The nanobody covers a surface of a gammaproteobacterial ester cyclase made mostly of loops: one rich in proline and glycine, a second bearing exposed leucines, and an extended stretch near the C-terminus, with helices at the margins.

The target sequence is: MTAERLIRAFYQDVITADDLSRVPELFSRSFVLHGPPGSPIVPARTEGIEAFSEVLGAFMETFDVDVCIDEIMEEGELASARLTVKVTQRKPFLGLDSIGKQAEYSATNFFRVGDGQIQEEWMTEDFPGMLMQLGCRLHGPDGKLVA

The starting nanobody is: QVQLVESGGGLVQAGGSLRLSCAASGNIHTPLVAGWYRQTPGSQRELVATISLATLVGAGNTNYVDSVKGRFTISGDNAKNTVYLQMSSLKPEDTAVYYCNLLDLDPEARDLYLYWGQGTQVTVSS

This is the structural model for those sequences.
Amino acid sequence: MTAERLIRAFYQDVITADDLSRVPELFSRSFVLHGPPGSPIVPARTEGIEAFSEVLGAFMETFDVDVCIDEIMEEGELASARLTVKVTQRKPFLGLDSIGKQAEYSATNFFRVGDGQIQEEWMTEDFPGMLMQLGCRLHGPDGKLVA
Amino acid sequence: QVQLVESGGGLVQAGGSLRLSCAASGNIHTPLVAGWYRQTPGSQRELVATISLATLVGAGNTNYVDSVKGRFTISGDNAKNTVYLQMSSLKPEDTAVYYCNLLDLDPEARDLYLYWGQGTQVTVSS
Repeated sequence: MTAERLIRAFYQDVITADDLSRVPELFSRSFVLHGPPGSPIVPARTEGIEAFSEVLGAFMETFDVDVCIDEIMEEGELASARLTVKVTQRKPFLGLDSIGKQAEYSATNFFRVGDGQIQEEWMTEDFPGMLMQLGCRLHGPDGKLVA
Repeated sequence: QVQLVESGGGLVQAGGSLRLSCAASGNIHTPLVAGWYRQTPGSQRELVATISLATLVGAGNTNYVDSVKGRFTISGDNAKNTVYLQMSSLKPEDTAVYYCNLLDLDPEARDLYLYWGQGTQVTVSS
């Protein structure tokens, strides 16, 4: 399966369809996810498809997620996807009771593919933008509002 | 107002160990992420380690810069509102002022606050 087909199936048939059943088909059992460092949404590193399914499942349980694939590029074993992600909060999250609120943010995720499966992913997702659209305000070290 | 206070720095010989502490004073709500950073004179503050204190799948996920992997361990103690950096196998290039930070969420006010400590000096002699 090509990198483009794997990535499209991931975003369409797993995430947008809210269906984890294809994860073992699309991802290597030794898959590694690199989340944004210091993110309060996902861990900075997730090893193995069992842990990955747990992280992914928690996100999809918390949010209704609709992924629009804006562009996919691939070269050799590497690929990238530029995405527009729309989320609607389904459950309280970090004490935030924003059920029904929506956010739309951009993501550019990088992938390594081998043996017909996704082997590794590096996330670059605008989770801070997501939190702001869900109603959070950010204060800097001096206590002043930043965003 | 929350203040972060680092402690545990000092002078140590190469190969030695130190444990830094970052204690938060004041009203913390939902601490999300803490980190340790270091800075030498004339350089920008650099990430050393982070710990996720709350995520969708729980707490305790850590990340380290490559130069400290296997030598440093970041950890948290929720009961004490304290984050630690256990440093072992210290090298002269680890000499720096070490700062902690904390991202805290007040979910009722929907306010995110980023707090920084004032720093603690670590000096590793050869």

The structures and binding effects described here all come from computation, and none has been measured. Numbering runs sequentially along each chain, without an antibody scheme, and substituted positions always belong to the nanobody.

At the outset, CDR1 and CDR2 meet the target loop from Pro37 to Pro43, with the nanobody's Leu56 reaching toward target Phe59 and Phe93. CDR3 lies over target Leu94 to Leu96, then pairs backbone to backbone with the short target strand from Arg137 to His139. Each variant is compared with the parent sequence, the best design up to that point.

Changing threonine 50 to serine in CDR2 leaves predicted affinity about where it was. The threonine only grazes target Gly38, and the serine makes no lasting contact. The lost methyl group seems to contribute little here, and the parent sequence stays.

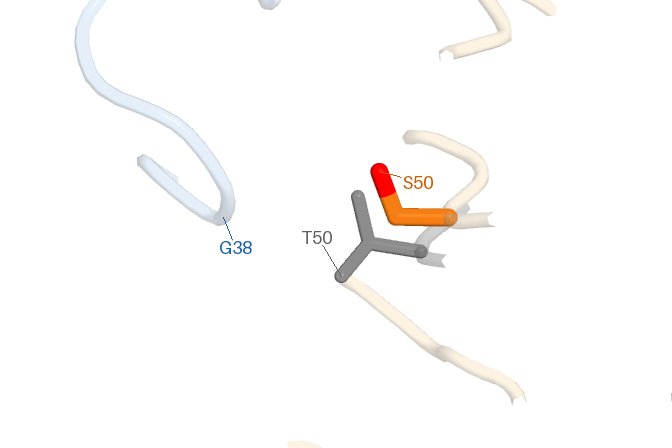
Threonine 50 to serine beside target Gly38, with the old side chain in gray, the new one in orange and target residues in blue. The close-ups each come from a single predicted structure, whose polar contacts are dashed; the discussion ignores those that don't recur across predictions.

Leucine 112 to arginine with tyrosine 113 to phenylalanine, both in CDR3, is predicted to diminish binding severely. In the parent sequence, Leu112 rests against target Cys136 and Leu138 while its backbone bonds to the target strand, and Tyr113 leans on target His139. The variant cannot be placed reliably, so its contacts are unknown. A charge in that nonpolar site is the likelier problem, although the missing tyrosine hydroxyl could also matter.

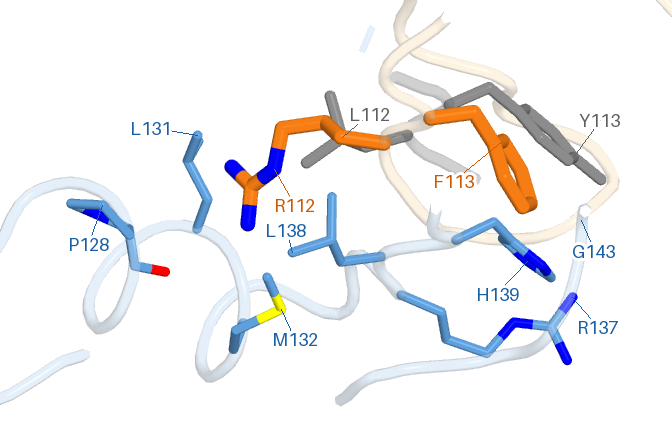
Leucine 112 to arginine and tyrosine 113 to phenylalanine, laid onto the earlier pose near target Leu131, Leu138 and His139.

With arginine 110 to isoleucine alone, also in CDR3, predicted affinity falls steeply. The arginine lies along target Leu96 and Gly135 and hydrogen bonds to target Ser98 and the backbone of Asp97 and Leu134. No dependable binding mode emerges for the variant. Isoleucine has neither the reach nor the polar tip for those bonds, which probably explains the loss.

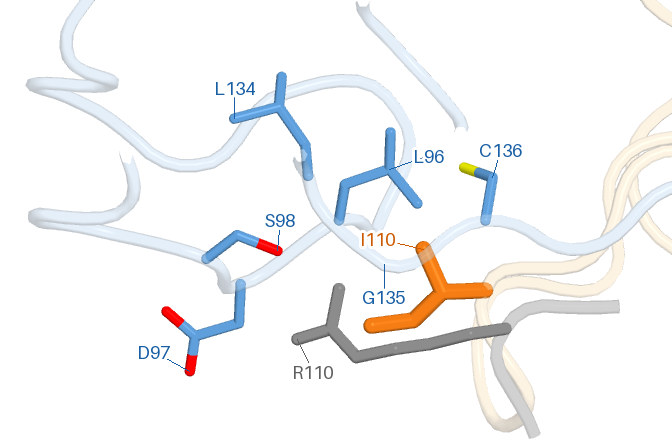
Arginine 110 to isoleucine among target Leu96, Asp97, Ser98 and Leu134.

A variant combining leucine 56 to isoleucine in CDR2 with leucine 105 to lysine and leucine 114 to proline in CDR3 is far less likely to bind, by the model. Its placement is uncertain, and each substitution could be at fault. Isoleucine reshapes a side chain nestled among target Ile41, Ala58, Phe59, Thr62 and Phe93. Lysine brings charge to target Leu94 and Leu96. Proline lacks an amide hydrogen, which could break the backbone pairing of position 114 with target His139.

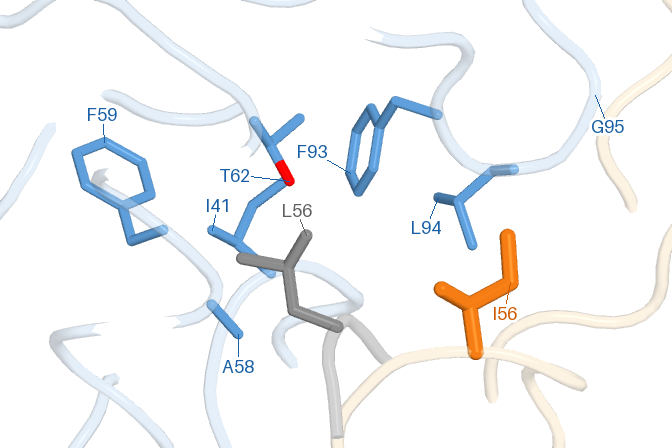
Leucine 56 to isoleucine, laid onto the earlier pose near target Ile41, Phe59 and Phe93.

Alanine 54 to aspartate in CDR2, together with leucine 112 to tyrosine, is computed to be unfavorable. Ala54 sits just within reach of target Pro40 and Leu94, which offer a carboxylate no partner, and a tyrosine ring may be too large for the space by target Cys136 and Leu138. With no trustworthy structure for the pair, both explanations remain guesses. The starting design is still the parent sequence.

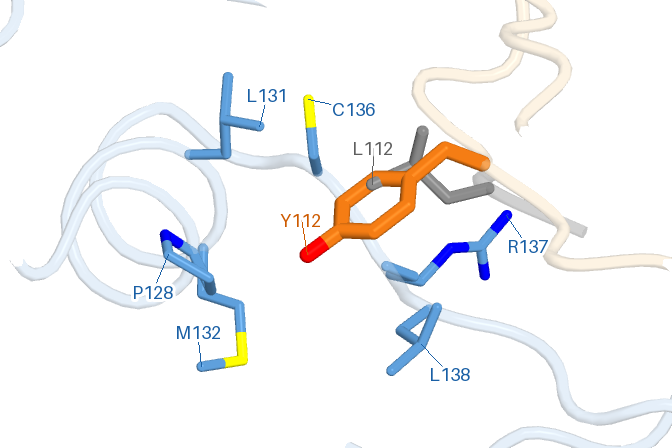
Leucine 112 to tyrosine near target Leu131, Cys136 and Leu138.

Valine 33 to isoleucine in CDR1 and serine 52 to alanine in CDR2 together make no appreciable difference to predicted binding. The isoleucine touches target Gly38 more lightly than valine did, and the alanine, like the serine, only skims the loop at target Ser39. The nanobody's Leu56 gains a backbone hydrogen bond to target Pro40, while its Leu32 loses that proline and its Val57 loses target Pro43. The changes appear to cancel, and neither substitution is kept.

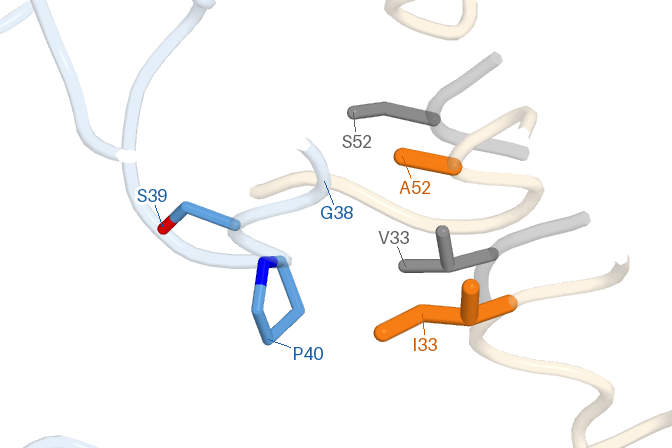
Valine 33 to isoleucine and serine 52 to alanine along target Gly38, Ser39 and Pro40.

Threonine 55 to alanine in CDR2, with proline 107 to threonine and alanine 109 to isoleucine in CDR3, is computed to be roughly neutral. Ala55 settles closer to target Pro40, Thr107 covers target Gly95 as the proline did, and Ile109 remains at the fringe of target Arg137. These positions seem to tolerate some variety, but the parent sequence is unchanged.

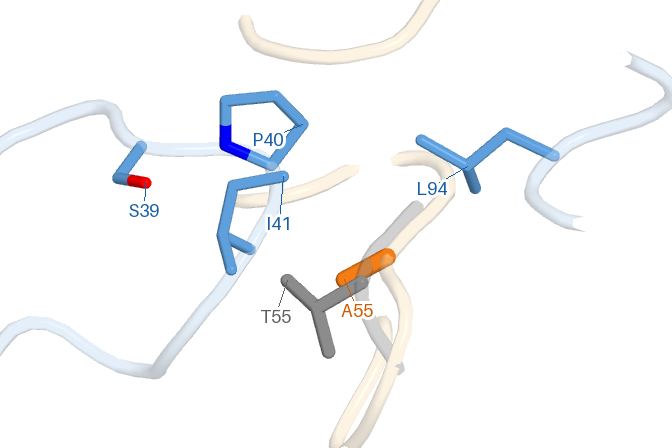
Threonine 55 to alanine beside target Ser39, Pro40 and Ile41.

Leucine 112 to isoleucine, on its own, is predicted to boost binding. The isoleucine retains the contacts with target Cys136 and Leu138 and the backbone pairing, and it also reaches target Leu131. Side chains branched at the beta carbon favor an extended backbone, so it may suit both the pairing and the nonpolar site. Contacts also shift in CDR1 and CDR2, where Ser52 and Thr55 gain hydrogen bonds to the target loop and some nonpolar contacts lapse. This variant becomes the parent sequence.

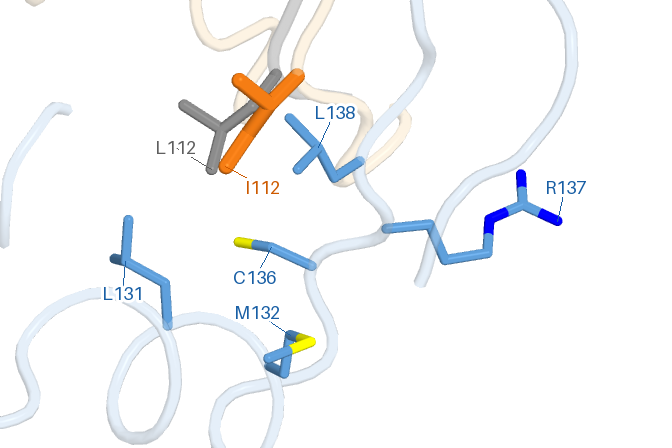
Leucine 112 to isoleucine against target Leu131, Cys136 and Leu138.

When arginine 110 goes to threonine, predicted affinity falls. The threonine still touches target Leu96, keeps the backbone pairing with target Arg137 and hydrogen bonds to the backbone of target Gly135. It gives up the arginine's bonds to target Ser98 and Leu134, however. As with isoleucine here, a short side chain apparently cannot span the gap between the two target segments, so the arginine stays.

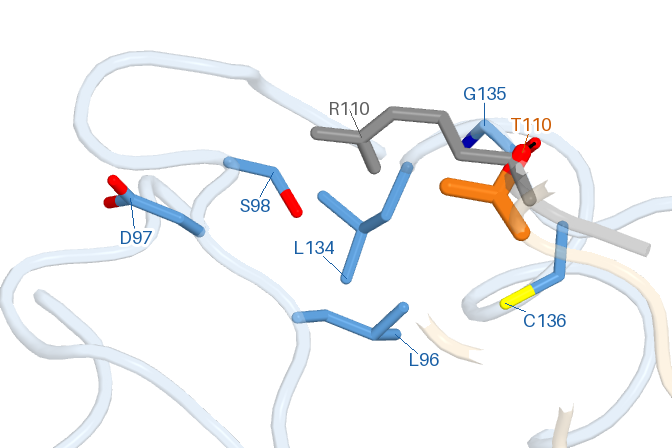
Arginine 110 to threonine near target Leu96, Ser98, Leu134 and Gly135.

Alanine 54 to lysine with valine 57 to tyrosine, both in CDR2, makes the nanobody much more likely to bind, by the model. In the parent sequence, Val57 touches target Glu54 and Val55. The tyrosine instead lies along target Pro40, Ile41, Val42 and Pro43 and hydrogen bonds to the backbone of target Ser39, while Lys54 only brushes target Leu94. The nanobody's framework Leu47 also picks up target Pro37, although the recent bonds from Ser52 and Thr55 disappear. Aromatic rings sit well against prolines, so the tyrosine is the more plausible contributor, but it is not tested alone. Both substitutions are carried forward.

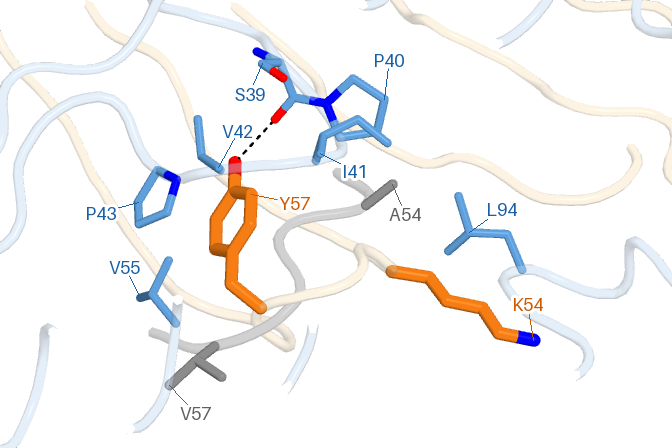
Valine 57 to tyrosine and alanine 54 to lysine, with target Ser39 to Pro43 and Leu94.

Serine 52 to alanine with proline 107 to valine holds predicted affinity about level. Position 52 has no steady contact with either side chain, and the valine sits more loosely over target Gly95 than the proline. A salt bridge appears between the nanobody's Lys69 and target Glu47, while its Arg110 loses a bond to the backbone of target Asp97. The pair is not adopted.

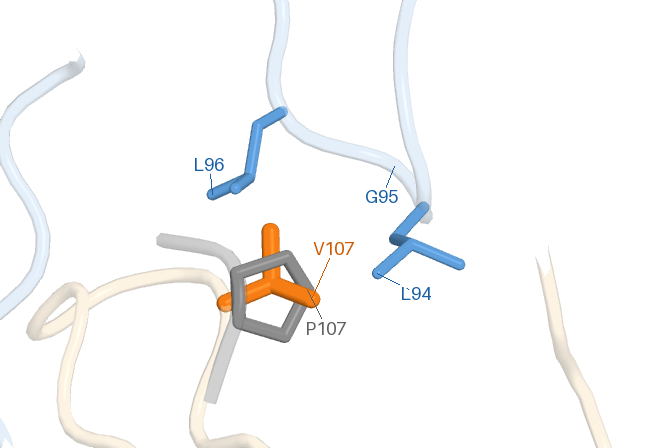
Proline 107 to valine over target Leu94, Gly95 and Leu96.

Leucine 32 to tyrosine in CDR1 plus leucine 105 to proline in CDR3 is computed to be strongly unfavorable. Both leucines bear on target Leu94, with Leu32 also meeting target Pro40 and Leu105 meeting target Leu96. The model finds no convincing arrangement for the variant. Tyrosine may crowd this junction, or proline may bend CDR3 and leave the target leucines uncovered.

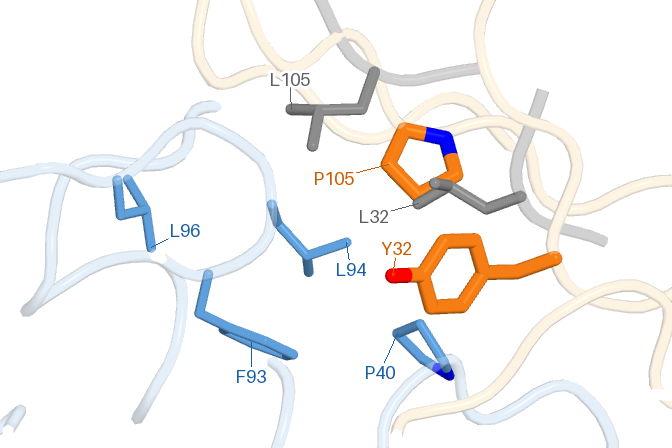
Leucine 32 to tyrosine and leucine 105 to proline near target Pro40, Leu94 and Leu96.

For threonine 55 to leucine, isoleucine 112 to alanine and tyrosine 113 to asparagine together, predicted affinity falls sharply. No reliable complex results, so the reasoning rests on the parent sequence. Alanine would leave the site by target Cys136 and Leu138 underfilled, asparagine would remove the ring against target His139, and leucine adds bulk beside target Pro40. Their separate costs are unknown.

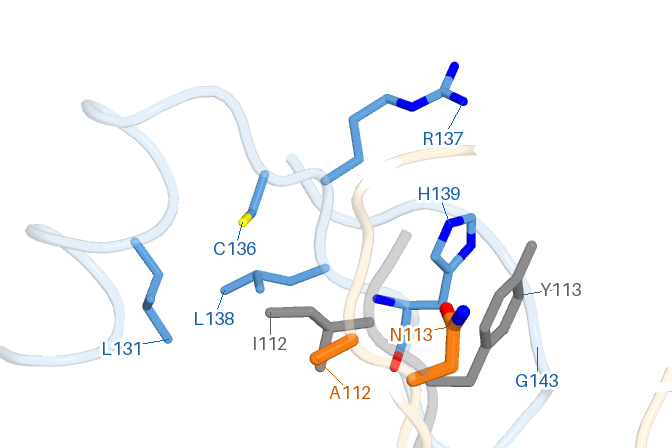
Isoleucine 112 to alanine and tyrosine 113 to asparagine, laid onto the earlier pose near target Cys136, Leu138 and His139.

Valine 33 to threonine in CDR1, with proline 107 to valine and glutamate 108 to alanine in CDR3, is computed to be favorable. Threonine is about the size of valine and stays against target Gly38, but adds a hydrogen bond to its backbone. Val107 covers target Gly95, and position 108 has no steady contact before or after. Elsewhere, the nanobody's Thr50 gains target Pro37 and its Leu105 loses target Leu94. Since Val107 was part of a neutral pair earlier, the new hydrogen bond is an attractive explanation, though removing the glutamate could help indirectly. All three enter the parent sequence.

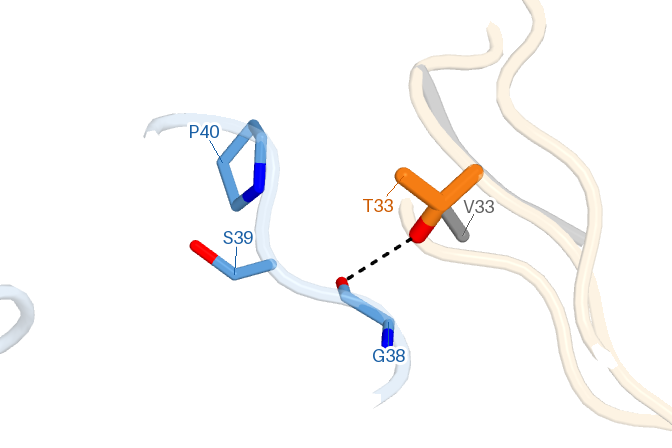
Valine 33 to threonine beside target Gly38, Ser39 and Pro40.

Valine 107 to isoleucine, arginine 110 to lysine and tyrosine 113 to valine, all in CDR3, are together predicted to diminish binding greatly. The variant's position on the target is unresolved. Lysine keeps the charge but lacks the broad guanidinium group, and may not reproduce the bond to target Ser98. Valine offers target His139 no ring, and isoleucine adds bulk over target Gly95. The blame cannot be divided among them.

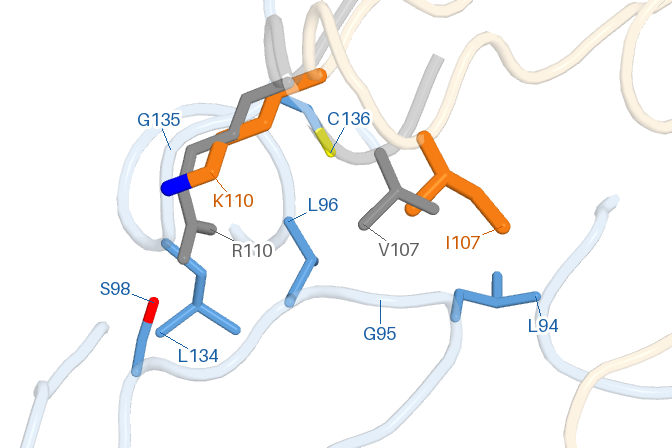
Arginine 110 to lysine and valine 107 to isoleucine near target Gly95, Leu96, Ser98 and Gly135.

Tyrosine 57 to leucine in CDR2, with aspartate 111 to leucine and tyrosine 113 to isoleucine in CDR3, leaves a design far less likely to bind, by the model. It yields no credible complex. The substitutions remove the ring and hydroxyl that engage target Ser39 to Pro43, the carboxylate that forms a salt bridge with target Arg137 and a hydrogen bond with His139, and the ring beside that histidine. Nonpolar bulk alone seems unable to replace this set of interactions, and the parent sequence stands.

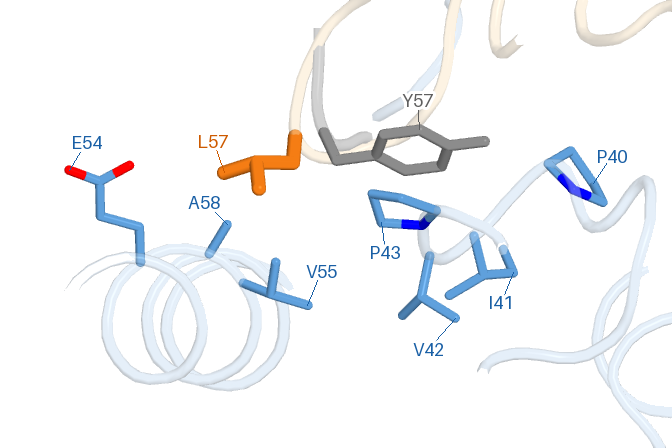
Tyrosine 57 to leucine along target Pro40, Ile41, Val42 and Pro43.

The best design overall carries valine 33 to threonine, alanine 54 to lysine, valine 57 to tyrosine, proline 107 to valine, glutamate 108 to alanine and leucine 112 to isoleucine. Its predicted affinity is far above that of the start, and its interface is modelled with confidence.

Its sequence is: QVQLVESGGGLVQAGGSLRLSCAASGNIHTPLTAGWYRQTPGSQRELVATISLKTLYGAGNTNYVDSVKGRFTISGDNAKNTVYLQMSSLKPEDTAVYYCNLLDLDVAARDIYLYWGQGTQVTVSS

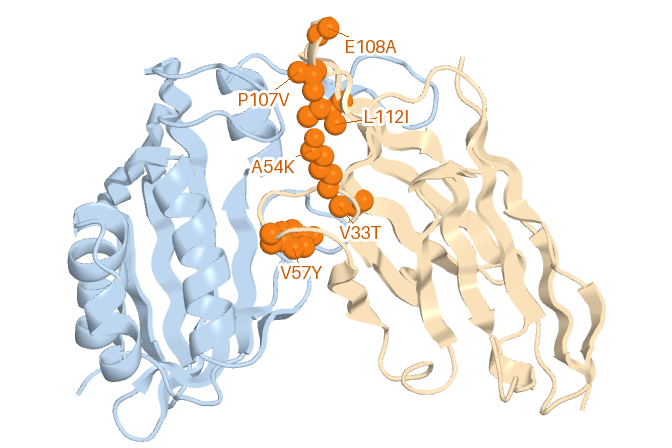
The final complex, with the target in pale blue, the nanobody in pale orange and the side chains that differ from the start as orange spheres.

The predictions favor a binder that holds the proline-rich loop and the C-terminal strand of this target at once. Along the strand, they favor intact backbone pairing from nanobody positions 110, 112 and 114. The firmest evidence, from single substitutions, supports arginine at 110, reaching target Ser98, and isoleucine at 112, against target Cys136 and Leu138. At the loop, they favor tyrosine at 57 and threonine at 33, both able to bond to exposed target backbone, though each arrived with other changes.

The favored designs also keep leucines at 32, 56 and 105 on the target's nonpolar patches, aspartate at 111 for target Arg137 and tyrosine at 113 for target His139. These are changed only in combinations, so their individual worth is less certain. Positions 50, 52, 107 and 109 look more permissive. The predictions argue against shortening the side chain at 110 and, more tentatively, against charged, oversized or very small residues at 112, proline at 105 or 114, and loss of the aromatic rings at 57 and 113.